Nanobody mutations at the helical face of an HTH cro/C1-type domain-containing protein

Target, an HTH cro/C1-type domain-containing protein: MTMSQTLTAGDPERARVMTMAVMRAAEKLGLSGKDLATILGVSEPTVSRMRKNEFRLEEGSKAFELGALFVRLFRSLDAITGGDSKVAHAWLRNENRALGGRPLDQIKTITGLTHGLAYLDSRRAPL

Starting binder, a nanobody (VHH): QVQLVESGGGLVQAGGTLKLSCAASGSFSSSLRVAWYRQAPGKQRELVASILFDDFTNYADSVKGRFTISKDNAENTLYLRMNSLKPEDTAVYYCKAIELPNGYIYDYWGQGTQVTVSS

The two are predicted to dock like this:
């Protein structure tokens, strides 16, 4: 192993950090609990418990995988918008022909979420 | 894949100041979260300070007001400035990065740097 430290399977910190990242990204994008619940494929009460640190997205679950995609989408959008939450918020809520509708609606399915991520990644200015 | 190397530890008198550095071999710009942890002899490793998304910082209650975490993305270096050091701060300090490069989450640890605060 050439890394400084071996990764530990089942590390509960990964679940906590992913959950925090998801909640902070949702907050910066102005998502309702309902929107976030739909994106992650969880119930609204589950999102409420996530907000209270009473539930965490467990590594290996589908909700964790969707959370990872969502966080990656947020990071890509944040990079394009230069950290301007108003621009990012508007992007989600305005019609986008390439995505076939409002990005916020499109990312509520796994297909739309992956398409949205790919779209944003193609718009970044690579070196 | 990221390698993390801490430096700046050492022996210091109570009330003193140290600045720890954590140099990354890769880019910190892709880091989801960067943090300092510490482990005192016979104790579990505990979070000292963290930065999420380059702008959300968190501190352990025991270090609030005395320690400052910062990150320099251009230099790929994470810092911990420790003021008003106490013997209770004696520990090995570790740098940690959590990355989300490809849909999987990865965490990387440094090897640690010893901080010893004498009375």
């Amino acid at each position: 192993m050439t890394m400084s430290q071996t990764l530990t399977a089942g590390d509960p910190e990964r679940a906590r950090v992913m959950t925090m990242a998801v909640m902070r990204a949702a907050e910066k994008l102005g998502l309702s609990g309902k929107d976030l619940a739909t994106i992650l494929g969880v119930s609204e009460p589950t999102v409420s418990r996530m907000r209270k640190n009473e539930f965490r997205l467990e590594e290996g679950s589908k909700a964790f995988e969707l959370g990872a995609l969502f966080v990656r989408l947020f990071r890509s959008l944040d990079a394009i918008t230069g950290g301007d939450s108003k621009v990012a918020h508007a992007w989600l809520r305005n019609e986008n022909r390439a995505l076939g509708g409002r990005p916020l609606d499109q990312i509520k399915t796994i297909t739309g979420l992956t398409h949205g991520l790919a779209y944003l990644d193609s718009r970044r200015a690579p070196l | 894949q990221v390698q993390l190397v801490e430096s700046g530890g050492g022996l210091v008198q109570a009330g003193g100041t140290l600045k720890l550095s954590c140099a990354a071999s890769g880019s910190f710009s892709s880091s989801l979260r960067v943090a300092w942890y510490r482990q005192a002899p016979g104790k579990q490793r505990e979070l000292v300070a963290s930065i999420l998304f380059d702008d959300f910082t968190n501190y352990a209650d025991s270090v609030k007001g005395r320690f400052t975490i910062s990150k320099d993305n251009a230099e790929n270096t994470l810092y911990l400035r420790m003021n008003s050091l106490k013997p209770e701060d004696t520990a090995v300090y570790y740098c940690k990065a959590i990355e989300l490069p490809n849909g999987y989450i990865y965490d990387y640890w440094g090897q640690g740097t010893q901080v010893t605060v004498s009375s």

The site lay mainly on two helical stretches of the target, E13 to K28 and F64 to R75, where hydrophobic residues such as V17, M20, A21 and V71 were bordered by charged ones. All three nanobody CDR loops reached it, as did framework residue Y37. Numbering is sequential along each chain, not by an antibody scheme. All structures and binding effects described here were computed rather than measured. Each candidate was made from, and compared with, the best design so far, called the template.

With L32→S + F53→L + G103→Q, binding was predicted to be far poorer. In the starting binder, CDR1 residue L32 rested on target V17, CDR2 residue F53 covered target A21, R24, A25, V71, F74 and R75, and G103 in CDR3 grazed target R72. The candidate could not be docked reliably. Shrinking the two hydrophobic side chains may have removed essential packing, but no mutation could be singled out.

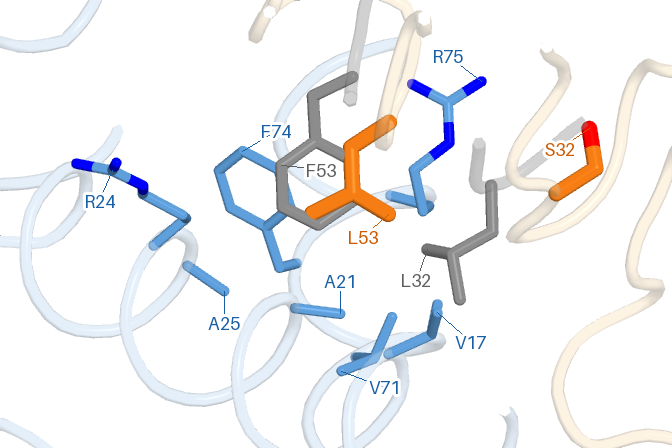
F53→L and L32→S near target V17, A21, V71 and F74, with old side chains gray, new ones orange and target residues blue. Each close-up shows one of several predicted models, with close polar atoms joined by dashes; some don't hold up in repeat predictions, and the text doesn't count them.

L32→Y likely made the nanobody a much looser binder than the template. The leucine had packed against target V17, whereas the tyrosine variant had no dependable placement. A bulky ring with a polar hydroxyl may have fitted this nonpolar spot badly.

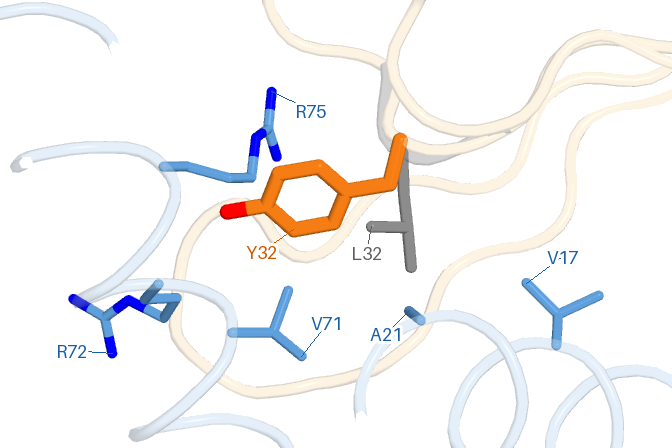
L32→Y, laid onto the template's pose, near target V17, A21 and V71.

For L32→F, the computed call was much worse. Phenylalanine kept the contact with target V17 and reached A21, while binder I105 gained a backbone hydrogen bond to target R14. These contacts did not explain the decline, although the two aromatic variants together suggested that position 32 suited leucine's size and shape better than a ring.

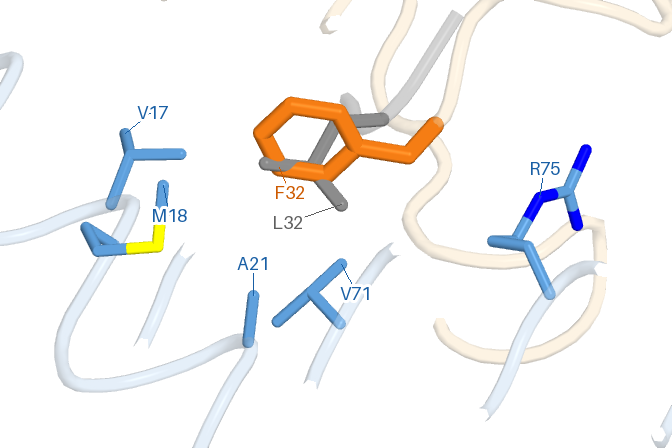
L32→F among target V17, M18, A21 and V71.

The change S31→A tightened the binder's predicted hold on the target. Both serine and alanine only brushed target R75, and the differences lay outside this CDR1 position. Binder D54 now lay against target R24 and K28 and formed a salt bridge with R24. Binder S29 lost its backbone hydrogen bond to target R75, and binder L52 and F53 left target A21 and R24, respectively. The benefit may have come from a shift in how the loops sat. A31 entered the template.

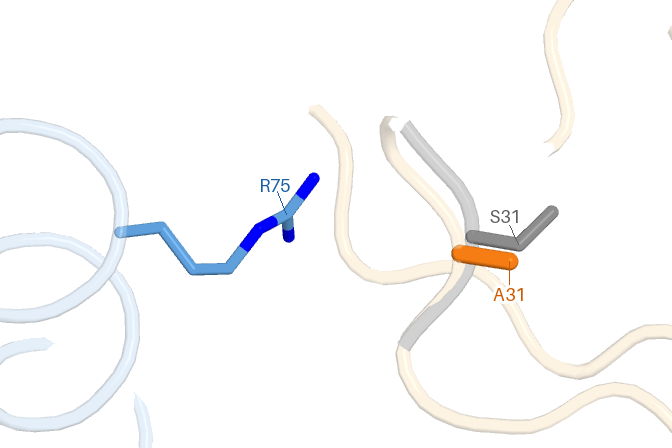
S31→A beside target R75.

When D107→N was made, predicted binding was far poorer. This CDR3 aspartate had formed a salt bridge with target R14, despite lying near the like charges of target D11 and E13. Asparagine is similar in size but neutral, and the variant yielded no trustworthy complex. The attraction to R14 apparently outweighed the nearby repulsion.

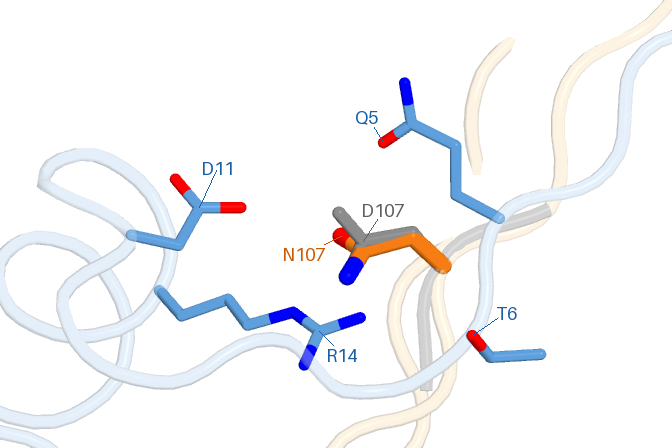
D107→N, laid onto the template's pose, near target D11 and R14.

I105→L made the nanobody a tighter binder in the prediction. Isoleucine at this CDR3 position had packed against target R14 and F64, and leucine also reached M18, perhaps because it branches farther from the backbone. Binder A31 gained a backbone hydrogen bond to target R75 as L100 lost one. Binder L32 and F53 picked up target A21 and R75, respectively, while I98 left target E13. L105 was carried forward.

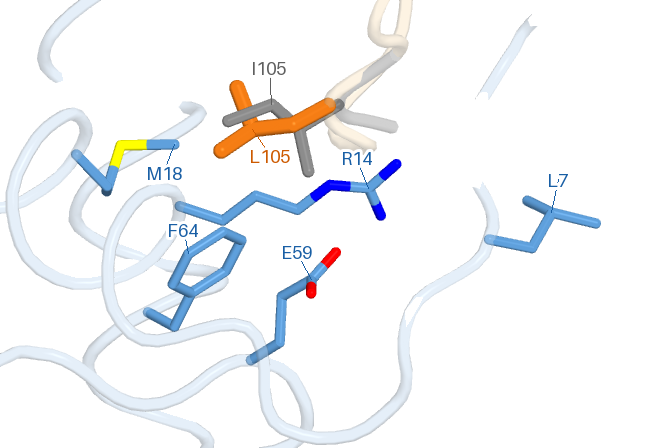
I105→L among target R14, M18 and F64.

The computed verdict on Y108→R was worse. The tyrosine, at the end of CDR3, had leaned on target M3, whereas arginine found no lasting partner, although binder S29 regained its bond to target R75. Lost packing or added positive charge near an arginine-rich surface could have been responsible. Y108 stayed.

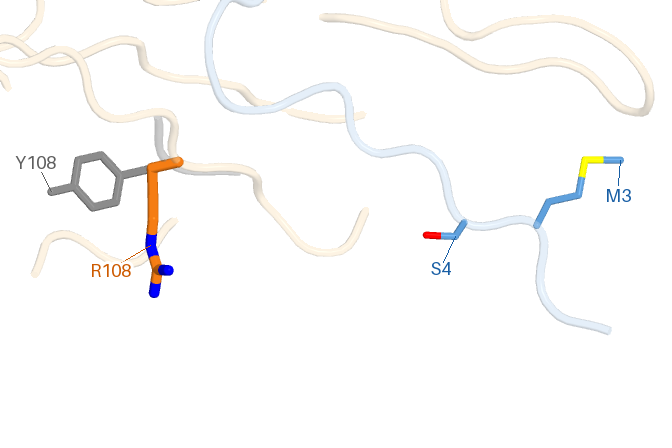
Y108→R near target M3 and S4.

The effect of R33→F on the modelled hold was to tighten it. The CDR1 arginine had touched target V17 and formed a salt bridge with target E13. Phenylalanine packed on both V17 and M20, and the candidate improved even though binder K96 also lost its salt bridge to E13. Covering nonpolar helix surface was evidently worth more than these ion pairs. F33 joined the template.

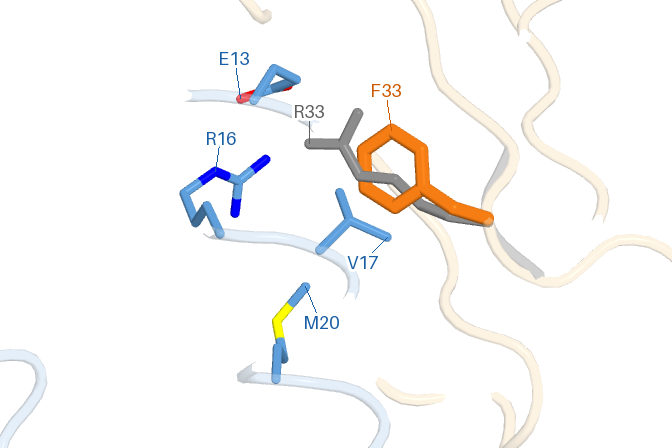
R33→F near target E13, R16, V17 and M20.

With F33→M + L52→Q + D107→P, binding was expected to be much weaker. Binder F33 had covered target V17 and M20, L52 had met target M20 and R24, and D107 had paired with target R14. No reliable arrangement emerged for the candidate. Losing the charge at 107 might have sufficed, given the asparagine result, but the mutations were not separated.

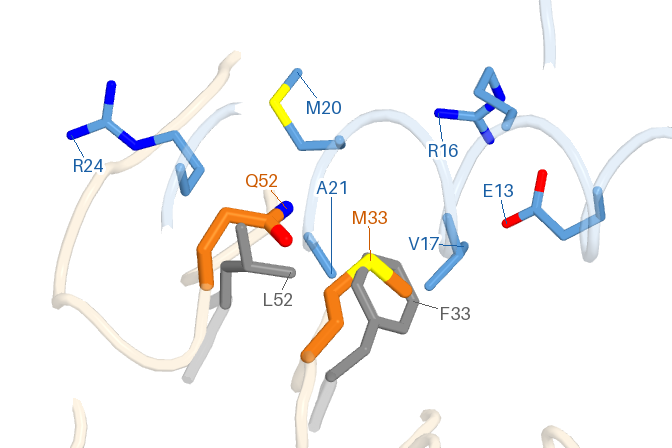
L52→Q and F33→M near target V17, M20 and R24.

F56→Y likely left the nanobody neither a tighter nor a looser binder. The CDR2 phenylalanine had lain against target M20 and R24. Tyrosine kept only R24, while binder Y108 touched target M3, a contact that came and went between models. The position seemed to tolerate a hydroxyl, and the template retained F56.

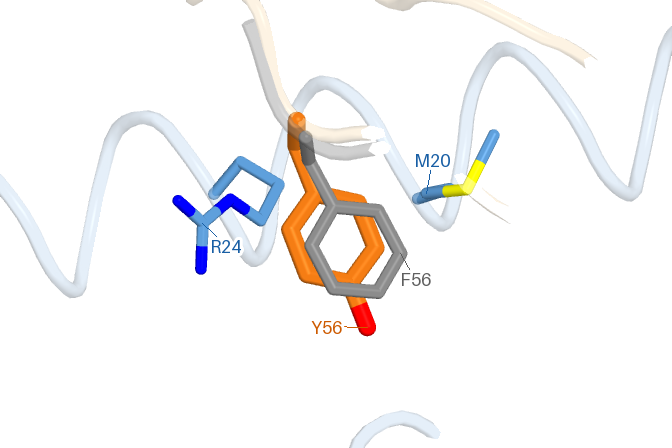
F56→Y beside target M20 and R24.

For I98→V, the prediction was no real difference. The shorter CDR3 side chain lost isoleucine's steady contact with target V17, and binder L32 also drew away from V17. Neither loss appeared costly, possibly because binder F33 lay on the same residue. I98 was kept.

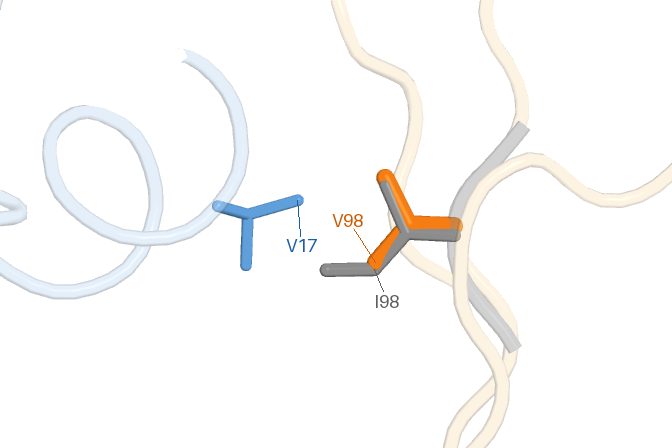
I98→V beside target V17.

The change L100→W loosened the predicted hold. Tryptophan at this CDR3 position met the same target residues as leucine: M18, A68, V71 and R72. Binder F53 gained target V71 but lost A25, and binder L32 lost target A21. The larger ring thus reached nothing new and may have displaced its neighbors, so L100 remained.

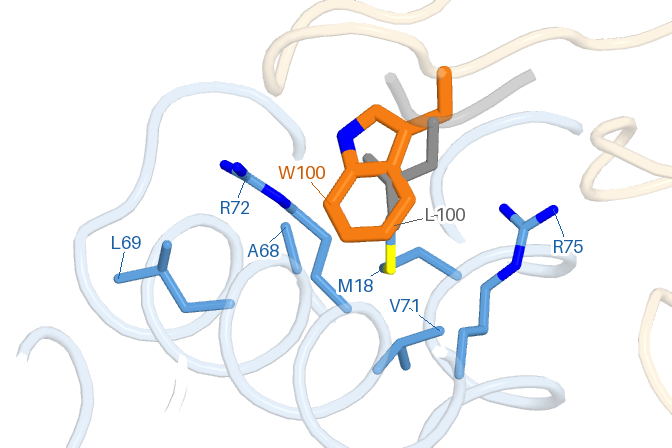
L100→W among target M18, A68, V71 and R72.

Once L52→T was made, binding was likely to be poorer. Leucine in CDR2 had spanned target M20 and R24, but the shorter, more polar threonine reached only M20. Binder K96 regained its salt bridge with target E13, I98 touched E13, and D107 moved away from target D11. These shifts apparently did not offset the lost packing, and L52 was retained.

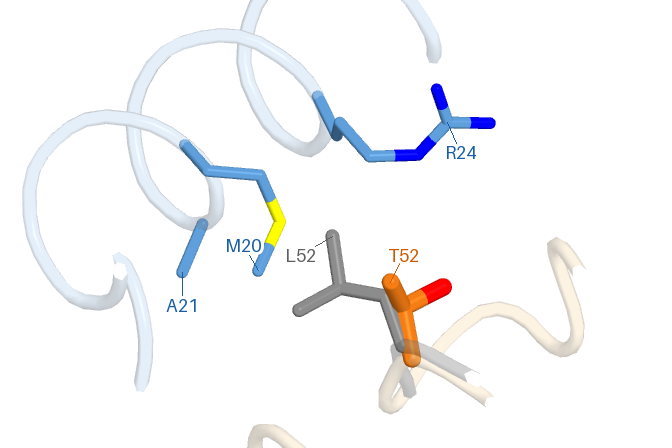
L52→T near target M20, A21 and R24.

P101→S + G103→I + Y104→R, all in CDR3, gave what was likely a tighter binder. Glycine 103 had only skimmed target A68 and R72, whereas isoleucine packed against target E65, A68 and L69. Serine 101 lost proline's faint contact with R72, and neither residue at 104 engaged the target consistently. Binder N102 gained hydrogen bonds to target R72, including one through the backbone, while L100 left target M18. The added packing and bonding were plausible causes, but no mutation could be credited alone. All three entered the template.

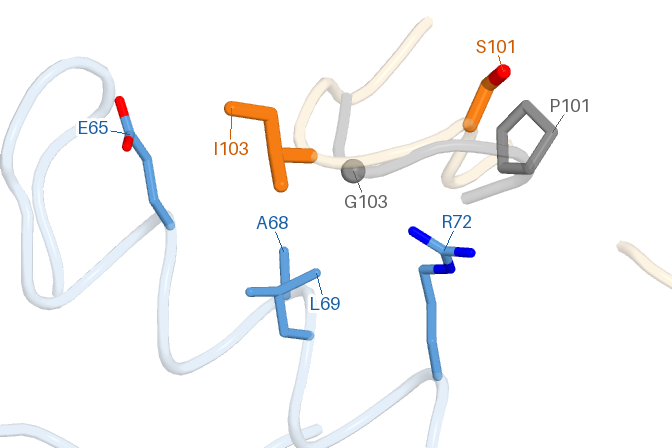
G103→I and P101→S near target E65, A68, L69 and R72.

The computed call on L52→W + F53→W + D54→Q was worse. In CDR2, W52 kept target M20 and reached R16 and V17 but left R24, while W53 added target V71 to the phenylalanine's contacts. Q54 still touched target K28, but a backbone hydrogen bond replaced the salt bridge to R24. Binder F56 also lost target R24. Reduced engagement of that arginine may have outweighed the broader aromatic contact, and the template was unchanged.

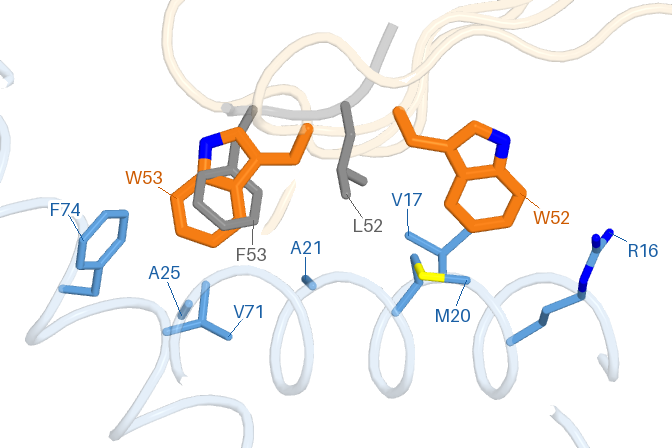
F53→W and L52→W near target R16, V17, M20, A21, V71 and F74.

After I103→T, the modelled hold was neither tighter nor looser. Threonine packed against target E65, A68 and L69 just as isoleucine had, suggesting that a smaller, partly polar branched side chain was sufficient there. I103 was kept.

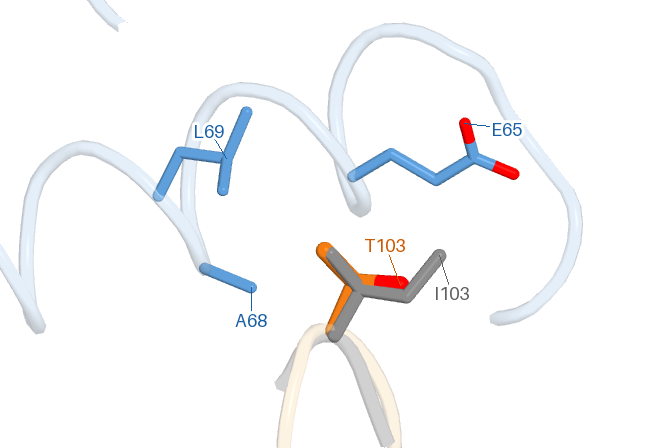
I103→T beside target E65, A68 and L69.

The best design overall carried S31→A + R33→F + P101→S + G103→I + Y104→R + I105→L. It had a confidently modelled interface and was predicted to bind far better than the starting nanobody.

Final binder: QVQLVESGGGLVQAGGTLKLSCAASGSFSSALFVAWYRQAPGKQRELVASILFDDFTNYADSVKGRFTISKDNAENTLYLRMNSLKPEDTAVYYCKAIELSNIRLYDYWGQGTQVTVSS

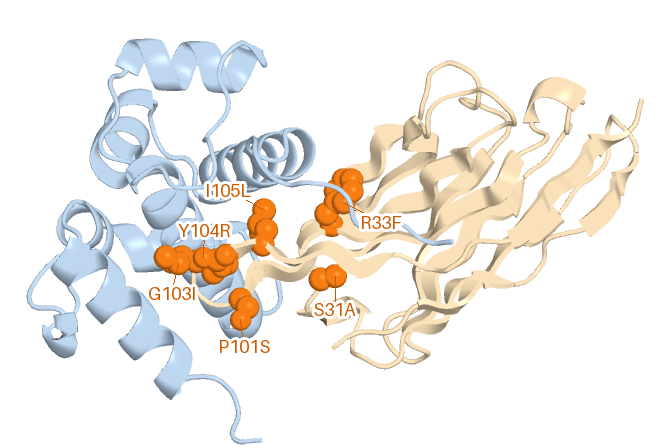
The whole final complex, with the target pale blue, the binder pale orange and side chains that differ from the start as orange spheres.

Overall, the predictions favored closely fitted hydrophobic side chains over the target's helices. These were binder L32 on target V17 and A21, F33 on V17 and M20, L52 on M20 and R24, L100 on A68, V71 and R72, and L105 on R14, M18 and F64. Binder F53 covered target A21, A25, F74 and R75, although it was never varied alone. Alanine was preferred to serine at binder position 31, while position 56 accepted phenylalanine or tyrosine, 98 isoleucine or valine, and 103 isoleucine or threonine.

Around this core, the favored design met the target's arginines with acidic or hydrogen-bonding partners: binder D107 with R14, D54 with R24, N102 with R72 and S30, through a backbone bond, with R75. Of these, only D107 was tested in isolation. Salt bridges to target E13 appeared dispensable, though binder Y37 still hydrogen-bonded to it. The predictions argued most strongly against aromatic rings at binder position 32 and loss of the negative charge at 107, and also against tryptophan at 100, threonine at 52 and arginine at 108.